Designing a nanobody against a bacterial BON domain-containing protein

The surface that the nanobody covered on this bacterial BON domain-containing protein was mainly one face of a helix and the loops beside it, mixing aromatic, aliphatic and polar side chains. Every structure and binding effect described here was predicted by computation, not measured.

Target: MYTAALAAPVEARNSSVPADEDLENLQIRLEAVLGSYVREIRLLRRQDGLVLQGRARSFYAKQLAQTVLRRLCEAPVIANEIEVH

Starting nanobody: QVQLQESGGGLVQPGGSLRLSCAASGLTFKNYAMSWYRQAPGKERELVATTFTILGATQYADSVKGRFTISRDNAKNTVSLQMNSLKPEDTAVYYCNLGILDYDESPEYWGQGTQVTVSS

Folding the sequences together gives this model.
Amino acid sequence: MYTAALAAPVEARNSSVPADEDLENLQIRLEAVLGSYVREIRLLRRQDGLVLQGRARSFYAKQLAQTVLRRLCEAPVIANEIEVH
Amino acid sequence: QVQLQESGGGLVQPGGSLRLSCAASGLTFKNYAMSWYRQAPGKERELVATTFTILGATQYADSVKGRFTISRDNAKNTVSLQMNSLKPEDTAVYYCNLGILDYDESPEYWGQGTQVTVSS
Repeated sequence: MYTAALAAPVEARNSSVPADEDLENLQIRLEAVLGSYVREIRLLRRQDGLVLQGRARSFYAKQLAQTVLRRLCEAPVIANEIEVH
Repeated sequence: QVQLQESGGGLVQPGGSLRLSCAASGLTFKNYAMSWYRQAPGKERELVATTFTILGATQYADSVKGRFTISRDNAKNTVSLQMNSLKPEDTAVYYCNLGILDYDESPEYWGQGTQVTVSS
């Protein structure tokens, strides 16, 4: 359902943030592309964008994950919480 | 053994352009990131741009967005950095970097660097 932007700028509350069903499909697509590089990938929906989580062994894999997500989804990535070990 | 060879540095006036190239030899991995870093005298080395083999993804430092373009030639294992609208602040040694994209192995390789000087 489309929600009016009552507490934030219109651009920050637009409909680009995926609904739960679309988010699950996006997560499946991310796992298909990134599974050899990033483990335990998870997307969390927030009102103003997406939070990306997972585990990686390099900074480059962490940055790749964010870059791929931005190519697959118009919603802003507001946090990259992938842990680099 | 992976080895990286940079070229294309030089002296240029403000507002000018240069194109850096980095050729990789000994590369047997299919998925990697190639990056340009730079280091000005007395400063820490900083990331300038990265390109990934996966989806051709790229990213740039804010200070170079709109002025620099990273590109890769898959057939030659070569990455280039087109630098336009150069400023004196871009003066630095530019280093090529290659990072292997793999969860189990993540080795990293560096070139020798090429000097870029932007001066009147």

Numbering runs sequentially along each chain, without an antibody scheme. All mutations were in the binder, and each trial was built on and compared with the best design so far. At the start, CDR2 lay along the target's helix around Q63 to R71, CDR3 reached the target's loops at S36 and R57, and CDR1, CDR2, CDR3 and the framework all met target Y60.

In trial 1, I54L was predicted to roughly preserve affinity, and was not kept. In CDR2, I54 had touched target Y37 and L64, while leucine touched only L64. The site appeared to tolerate a differently branched aliphatic side chain.

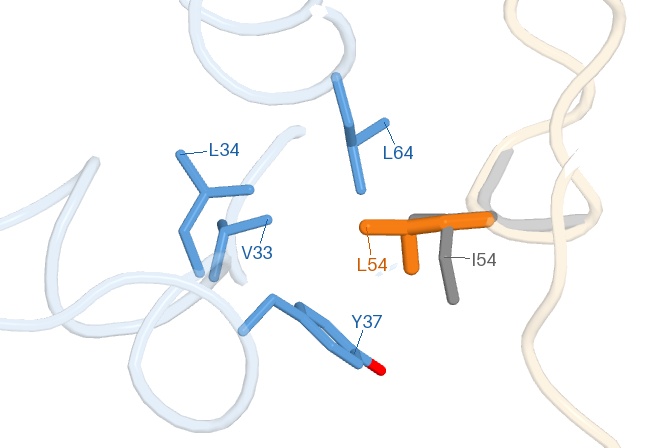
I54L near target Y37 and L64, with the old binder overlaid on the new pose, the old side chain gray, the new one orange and target residues blue. These views use one predicted model apiece and draw its polar contacts as dashes; the text goes by what most predictions agree on, which may be fewer bonds.

The L55I variant of trial 2, modelled with the target, seemed about as good a binder, and L55 stayed. Both residues rested against target V68 and made a backbone hydrogen bond to target R71, a bond that needs no particular side chain. Isoleucine added packing against R71, to no evident benefit.

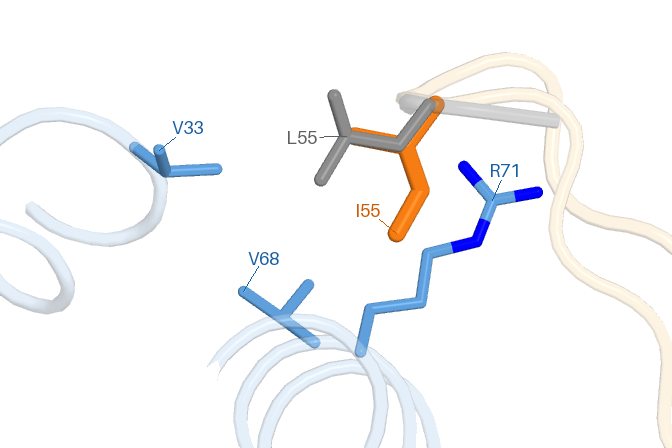
L55I beside target V33, V68 and R71.

In trial 3, our model estimated that L101W diminished binding, so it was dropped. L101, in CDR3, had nestled among target Y37, Y60 and L64. The tryptophan variant could not be placed reliably, perhaps because its large, rigid ring did not suit that space.

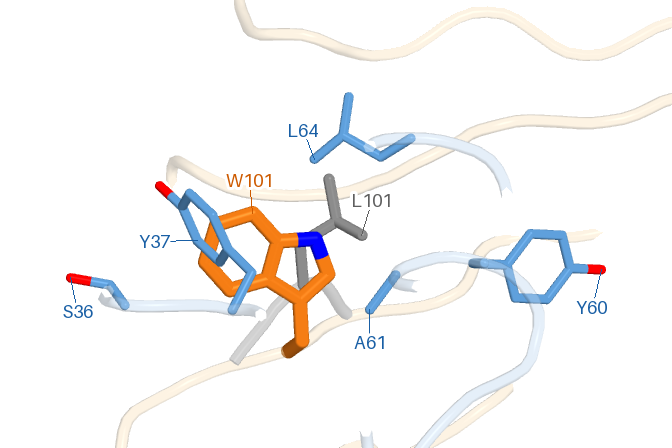
L101W overlaid on the earlier design's pose, near target Y37, Y60 and L64.

When F52K was introduced in trial 4, the predicted complex was weaker, and F52 stayed. This CDR2 ring had covered target Y60, Q63 and L64. With lysine the binding geometry was uncertain, but a charge would plausibly be a poor substitute on that largely nonpolar patch.

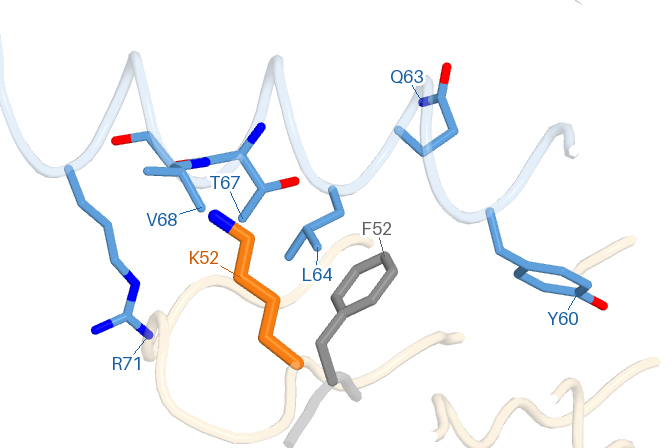
F52K overlaid on the earlier design's pose, near target Y60, Q63 and L64.

Trial 5, A57L+Q59T, was classed as affinity-enhancing in the prediction and became the best design so far. In CDR2, A57 had reached only target T67, whereas leucine extended to V68 and R71. T59 kept glutamine's hydrogen bond to target Q63 but packed against T67 instead of Q63. Binder L55 lost its contacts with V68 and R71. Broader nonpolar coverage of the helix may have helped, though neither mutation was tested alone.

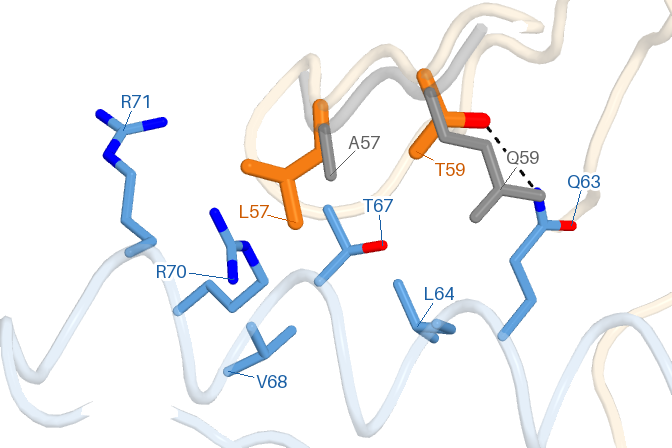
A57L+Q59T along target Q63, T67, V68 and R71.

The F52D variant of trial 6 was expected to lose affinity and was set aside. Aspartate touched and hydrogen-bonded to target Y60, giving up the ring's contacts with Q63 and L64. The pose shifted: binder D104 gained a salt bridge to target R39, but binder N97 lost its hydrogen bond to Y60, and binder L57 and T59 lost some helix packing. With both charges faring worse, position 52 appeared to need a hydrophobic side chain.

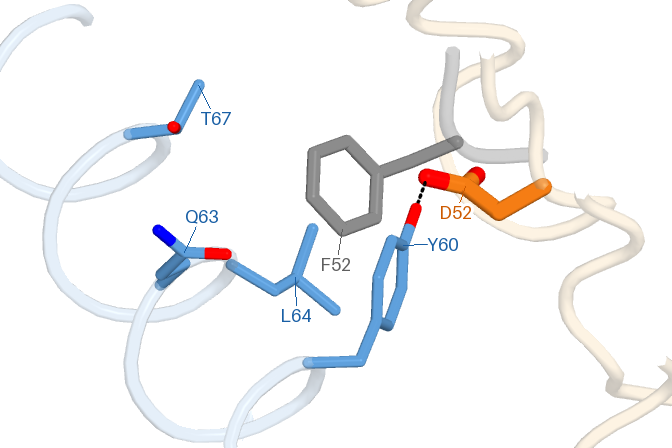
F52D near target Y60, Q63 and L64.

In trial 7, T58Y was predicted to leave affinity about the same, and was not adopted. Either residue at this CDR2 position only grazed target T67, so the ring found little to hold. Binder N31 and T59 lost packing with target Y37 and T67 respectively, at no clear cost.

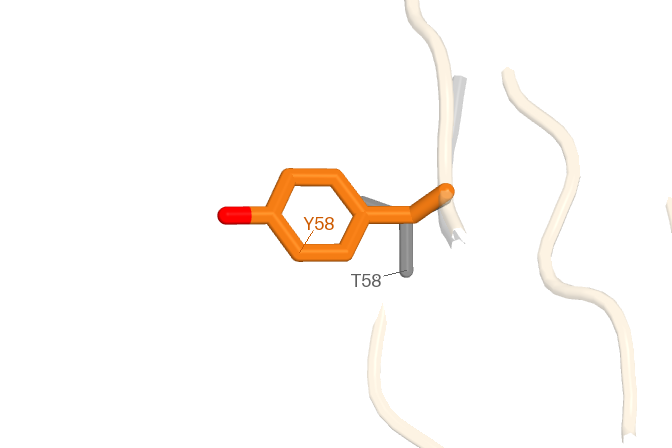
T58Y, with no target residue close enough to draw.

The modelled K30S+I54V variant of trial 8 seemed a stronger binder, and both mutations were carried forward. Position 30, in CDR1, had no lasting target contact before or after, and the smaller V54 still met target Y37 and L64. These contacts did not explain the gain, and neither mutation could be credited alone.

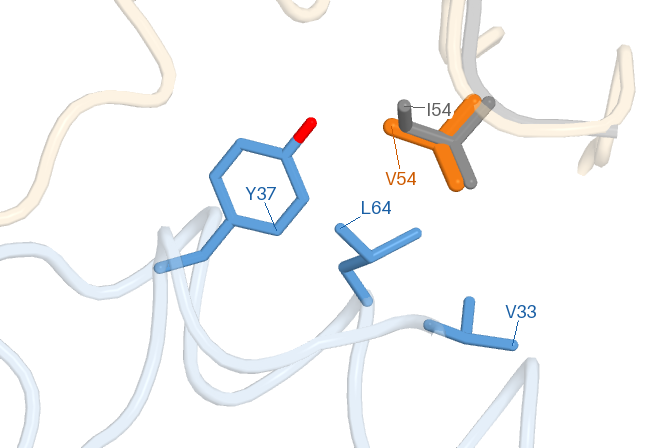
I54V near target V33, Y37 and L64.

In trial 9, our model estimated that G99A boosted binding, making it the best design so far. Glycine in CDR3 had scarcely reached target Y60, while alanine's methyl group sat against it. Filling a small gap, or stiffening the loop, probably outweighed the loss of binder T59's hydrogen bond to target Q63 and binder L101's contact with target A61.

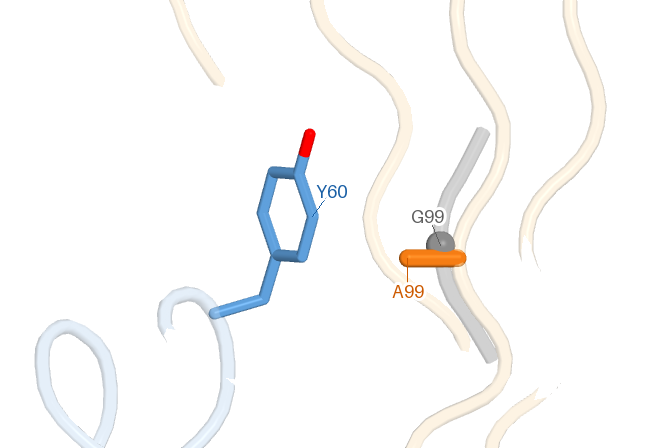
G99A beside target Y60.

With Y32F in trial 10, the predicted complex was little different, and Y32 remained. Neither ring at this CDR1 position engaged the target consistently, so the hydroxyl seemed dispensable. Binder L55 regained its backbone hydrogen bond to target R71 without a clear benefit.

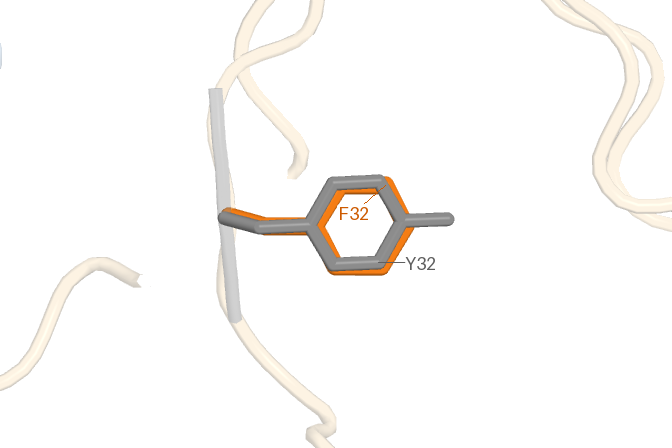
Y32F, with no target residue close enough to draw.

Trial 11, A99I, was classed as strongly affinity-reducing in the prediction and was rejected. The nanobody took a different pose, in which I99 had left target Y60 and only brushed T67 and R71. The gap that accepted a methyl group was probably too small for a branched side chain.

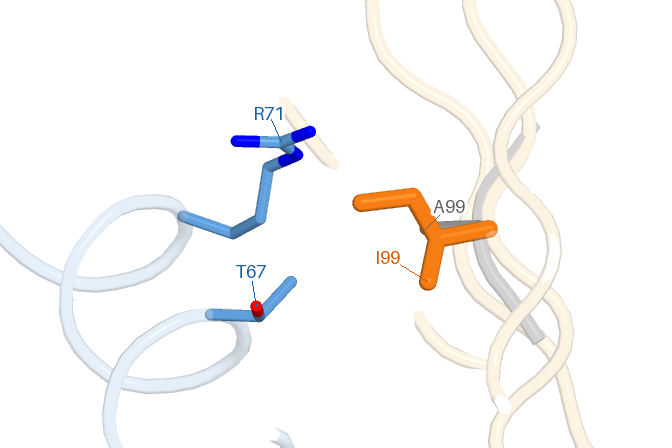
A99I near target T67 and R71, with the old binder overlaid on the new pose.

The L101F variant of trial 12 lost much of its predicted affinity, so L101 stayed. In this comparison, leucine contacted target Y37 and Y60, while phenylalanine contacted Y37 and L64. Together with the tryptophan result, this suggested that leucine's shape fitted beside Y60 better than an aromatic ring did.

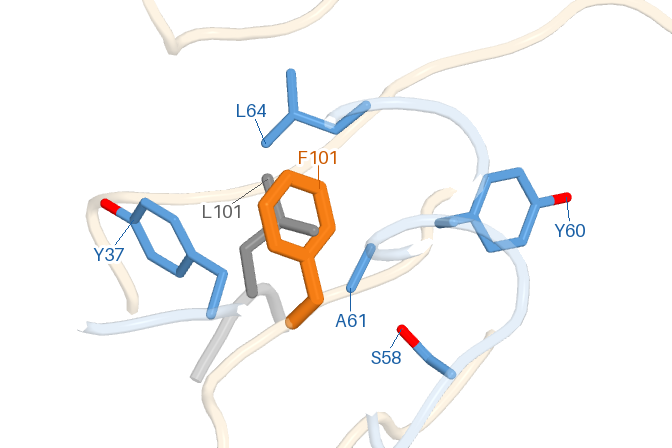
L101F among target Y37, Y60 and L64.

In trial 13, L57F was predicted to reduce affinity sharply, and was discarded. The ring added target L64 and R71 to leucine's T67 and V68, but the pose shifted and framework L47 of the binder came away from target F59. The extra bulk may have gained local contact at the expense of the overall fit.

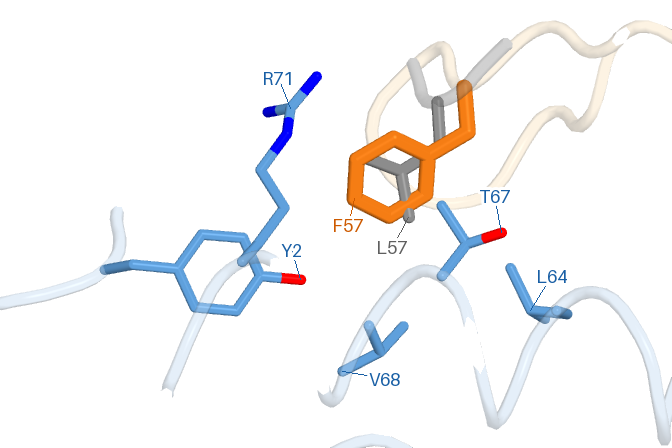
L57F against target L64, T67, V68 and R71.

The P107Y variant of trial 14, as modelled, seemed a stronger binder and became the best design so far. Neither residue held a steady contact with the target, so the contacts offered no explanation. Removing proline's backbone constraint might have let CDR3 settle more favorably.

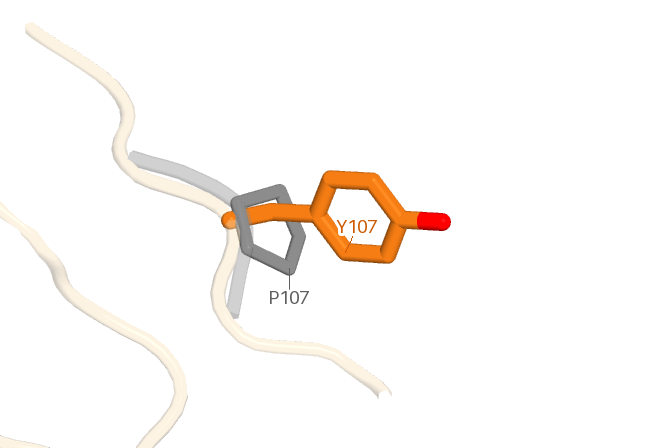
P107Y, with no target residue close enough to draw.

In trial 15, our model estimated that A99F+Y103Q greatly diminished binding, and the pair was dropped. F99 still met target Y60 and added S58. In CDR3, Y103 had made a backbone-to-backbone hydrogen bond with target S36 and spread across Y37, R39, A56 and R57; glutamine made only a backbone hydrogen bond to R57. Binder L101 also left target L64. Crowding at 99, loss of the broad tyrosine surface, or both could have been responsible.

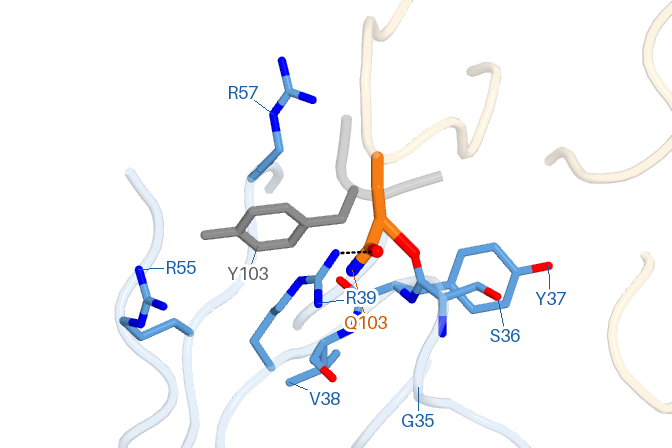
Y103Q near target S36, Y37, R39 and R57.

When D102T+E108Q was introduced in trial 16, the predicted complex was far weaker, and neither CDR3 mutation was kept. Position 102 stayed at the fringe of target S36 and Y37. Q108 still lay against target Y60 but lacked glutamate's hydrogen bond to it. Despite some new contacts, binder L47, L101 and Y103 lost packing with target F59, L64 and Y37 respectively. The missing bond may have mattered, as may the removal of negative charge near the target's arginines, but the two mutations could not be separated.

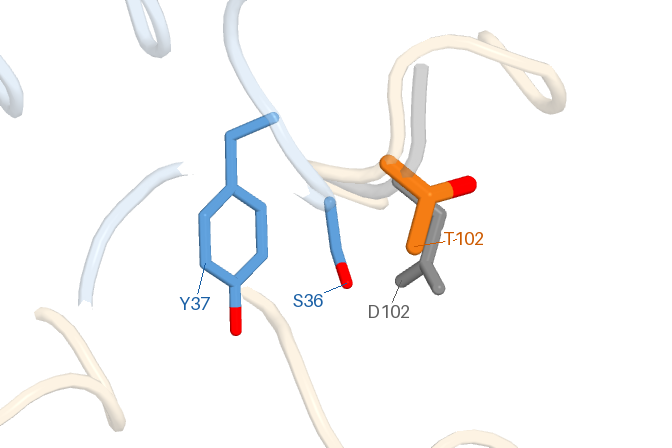
D102T beside target S36 and Y37.

The best design overall came from trial 14 and carried K30S+I54V+A57L+Q59T+G99A+P107Y. It was predicted to bind far better than the starting nanobody, with a confidently modelled interface.

Final nanobody: QVQLQESGGGLVQPGGSLRLSCAASGLTFSNYAMSWYRQAPGKERELVATTFTVLGLTTYADSVKGRFTISRDNAKNTVSLQMNSLKPEDTAVYYCNLAILDYDESYEYWGQGTQVTVSS

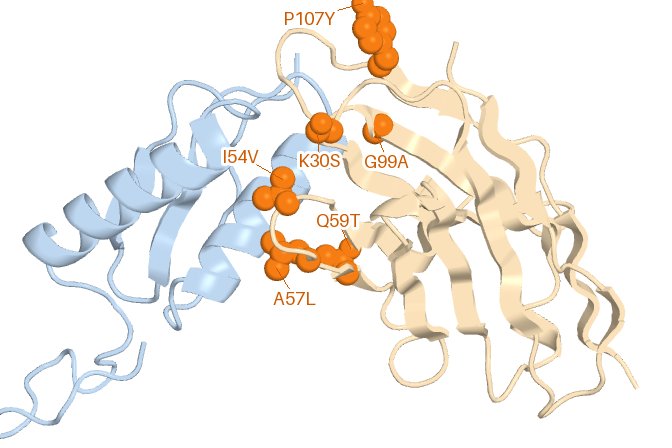
The final complex, with the target pale blue, the binder pale orange and side chains that differ from the start as orange spheres.

The predictions favored a binder that closely surrounded target Y60, with alanine at 99, leucine at 101, and hydrogen bonds from binder Y37, N97 and E108. Along the target's helix they favored the ring of F52 over Q63 and L64, a modest aliphatic residue at 54, and leucine at 57 paired with threonine at 59. Binder Y103 spanned the target's loops and, like the acidic D102 and E108, seemed worth keeping, although each was changed only as part of a pair. Away from direct contact, tyrosine was preferred to proline at 107. The changes to avoid were charge at 52, aromatic rings at 57 or 101, and bulky residues at 99: in these models, the target rewarded a close fit more than added size.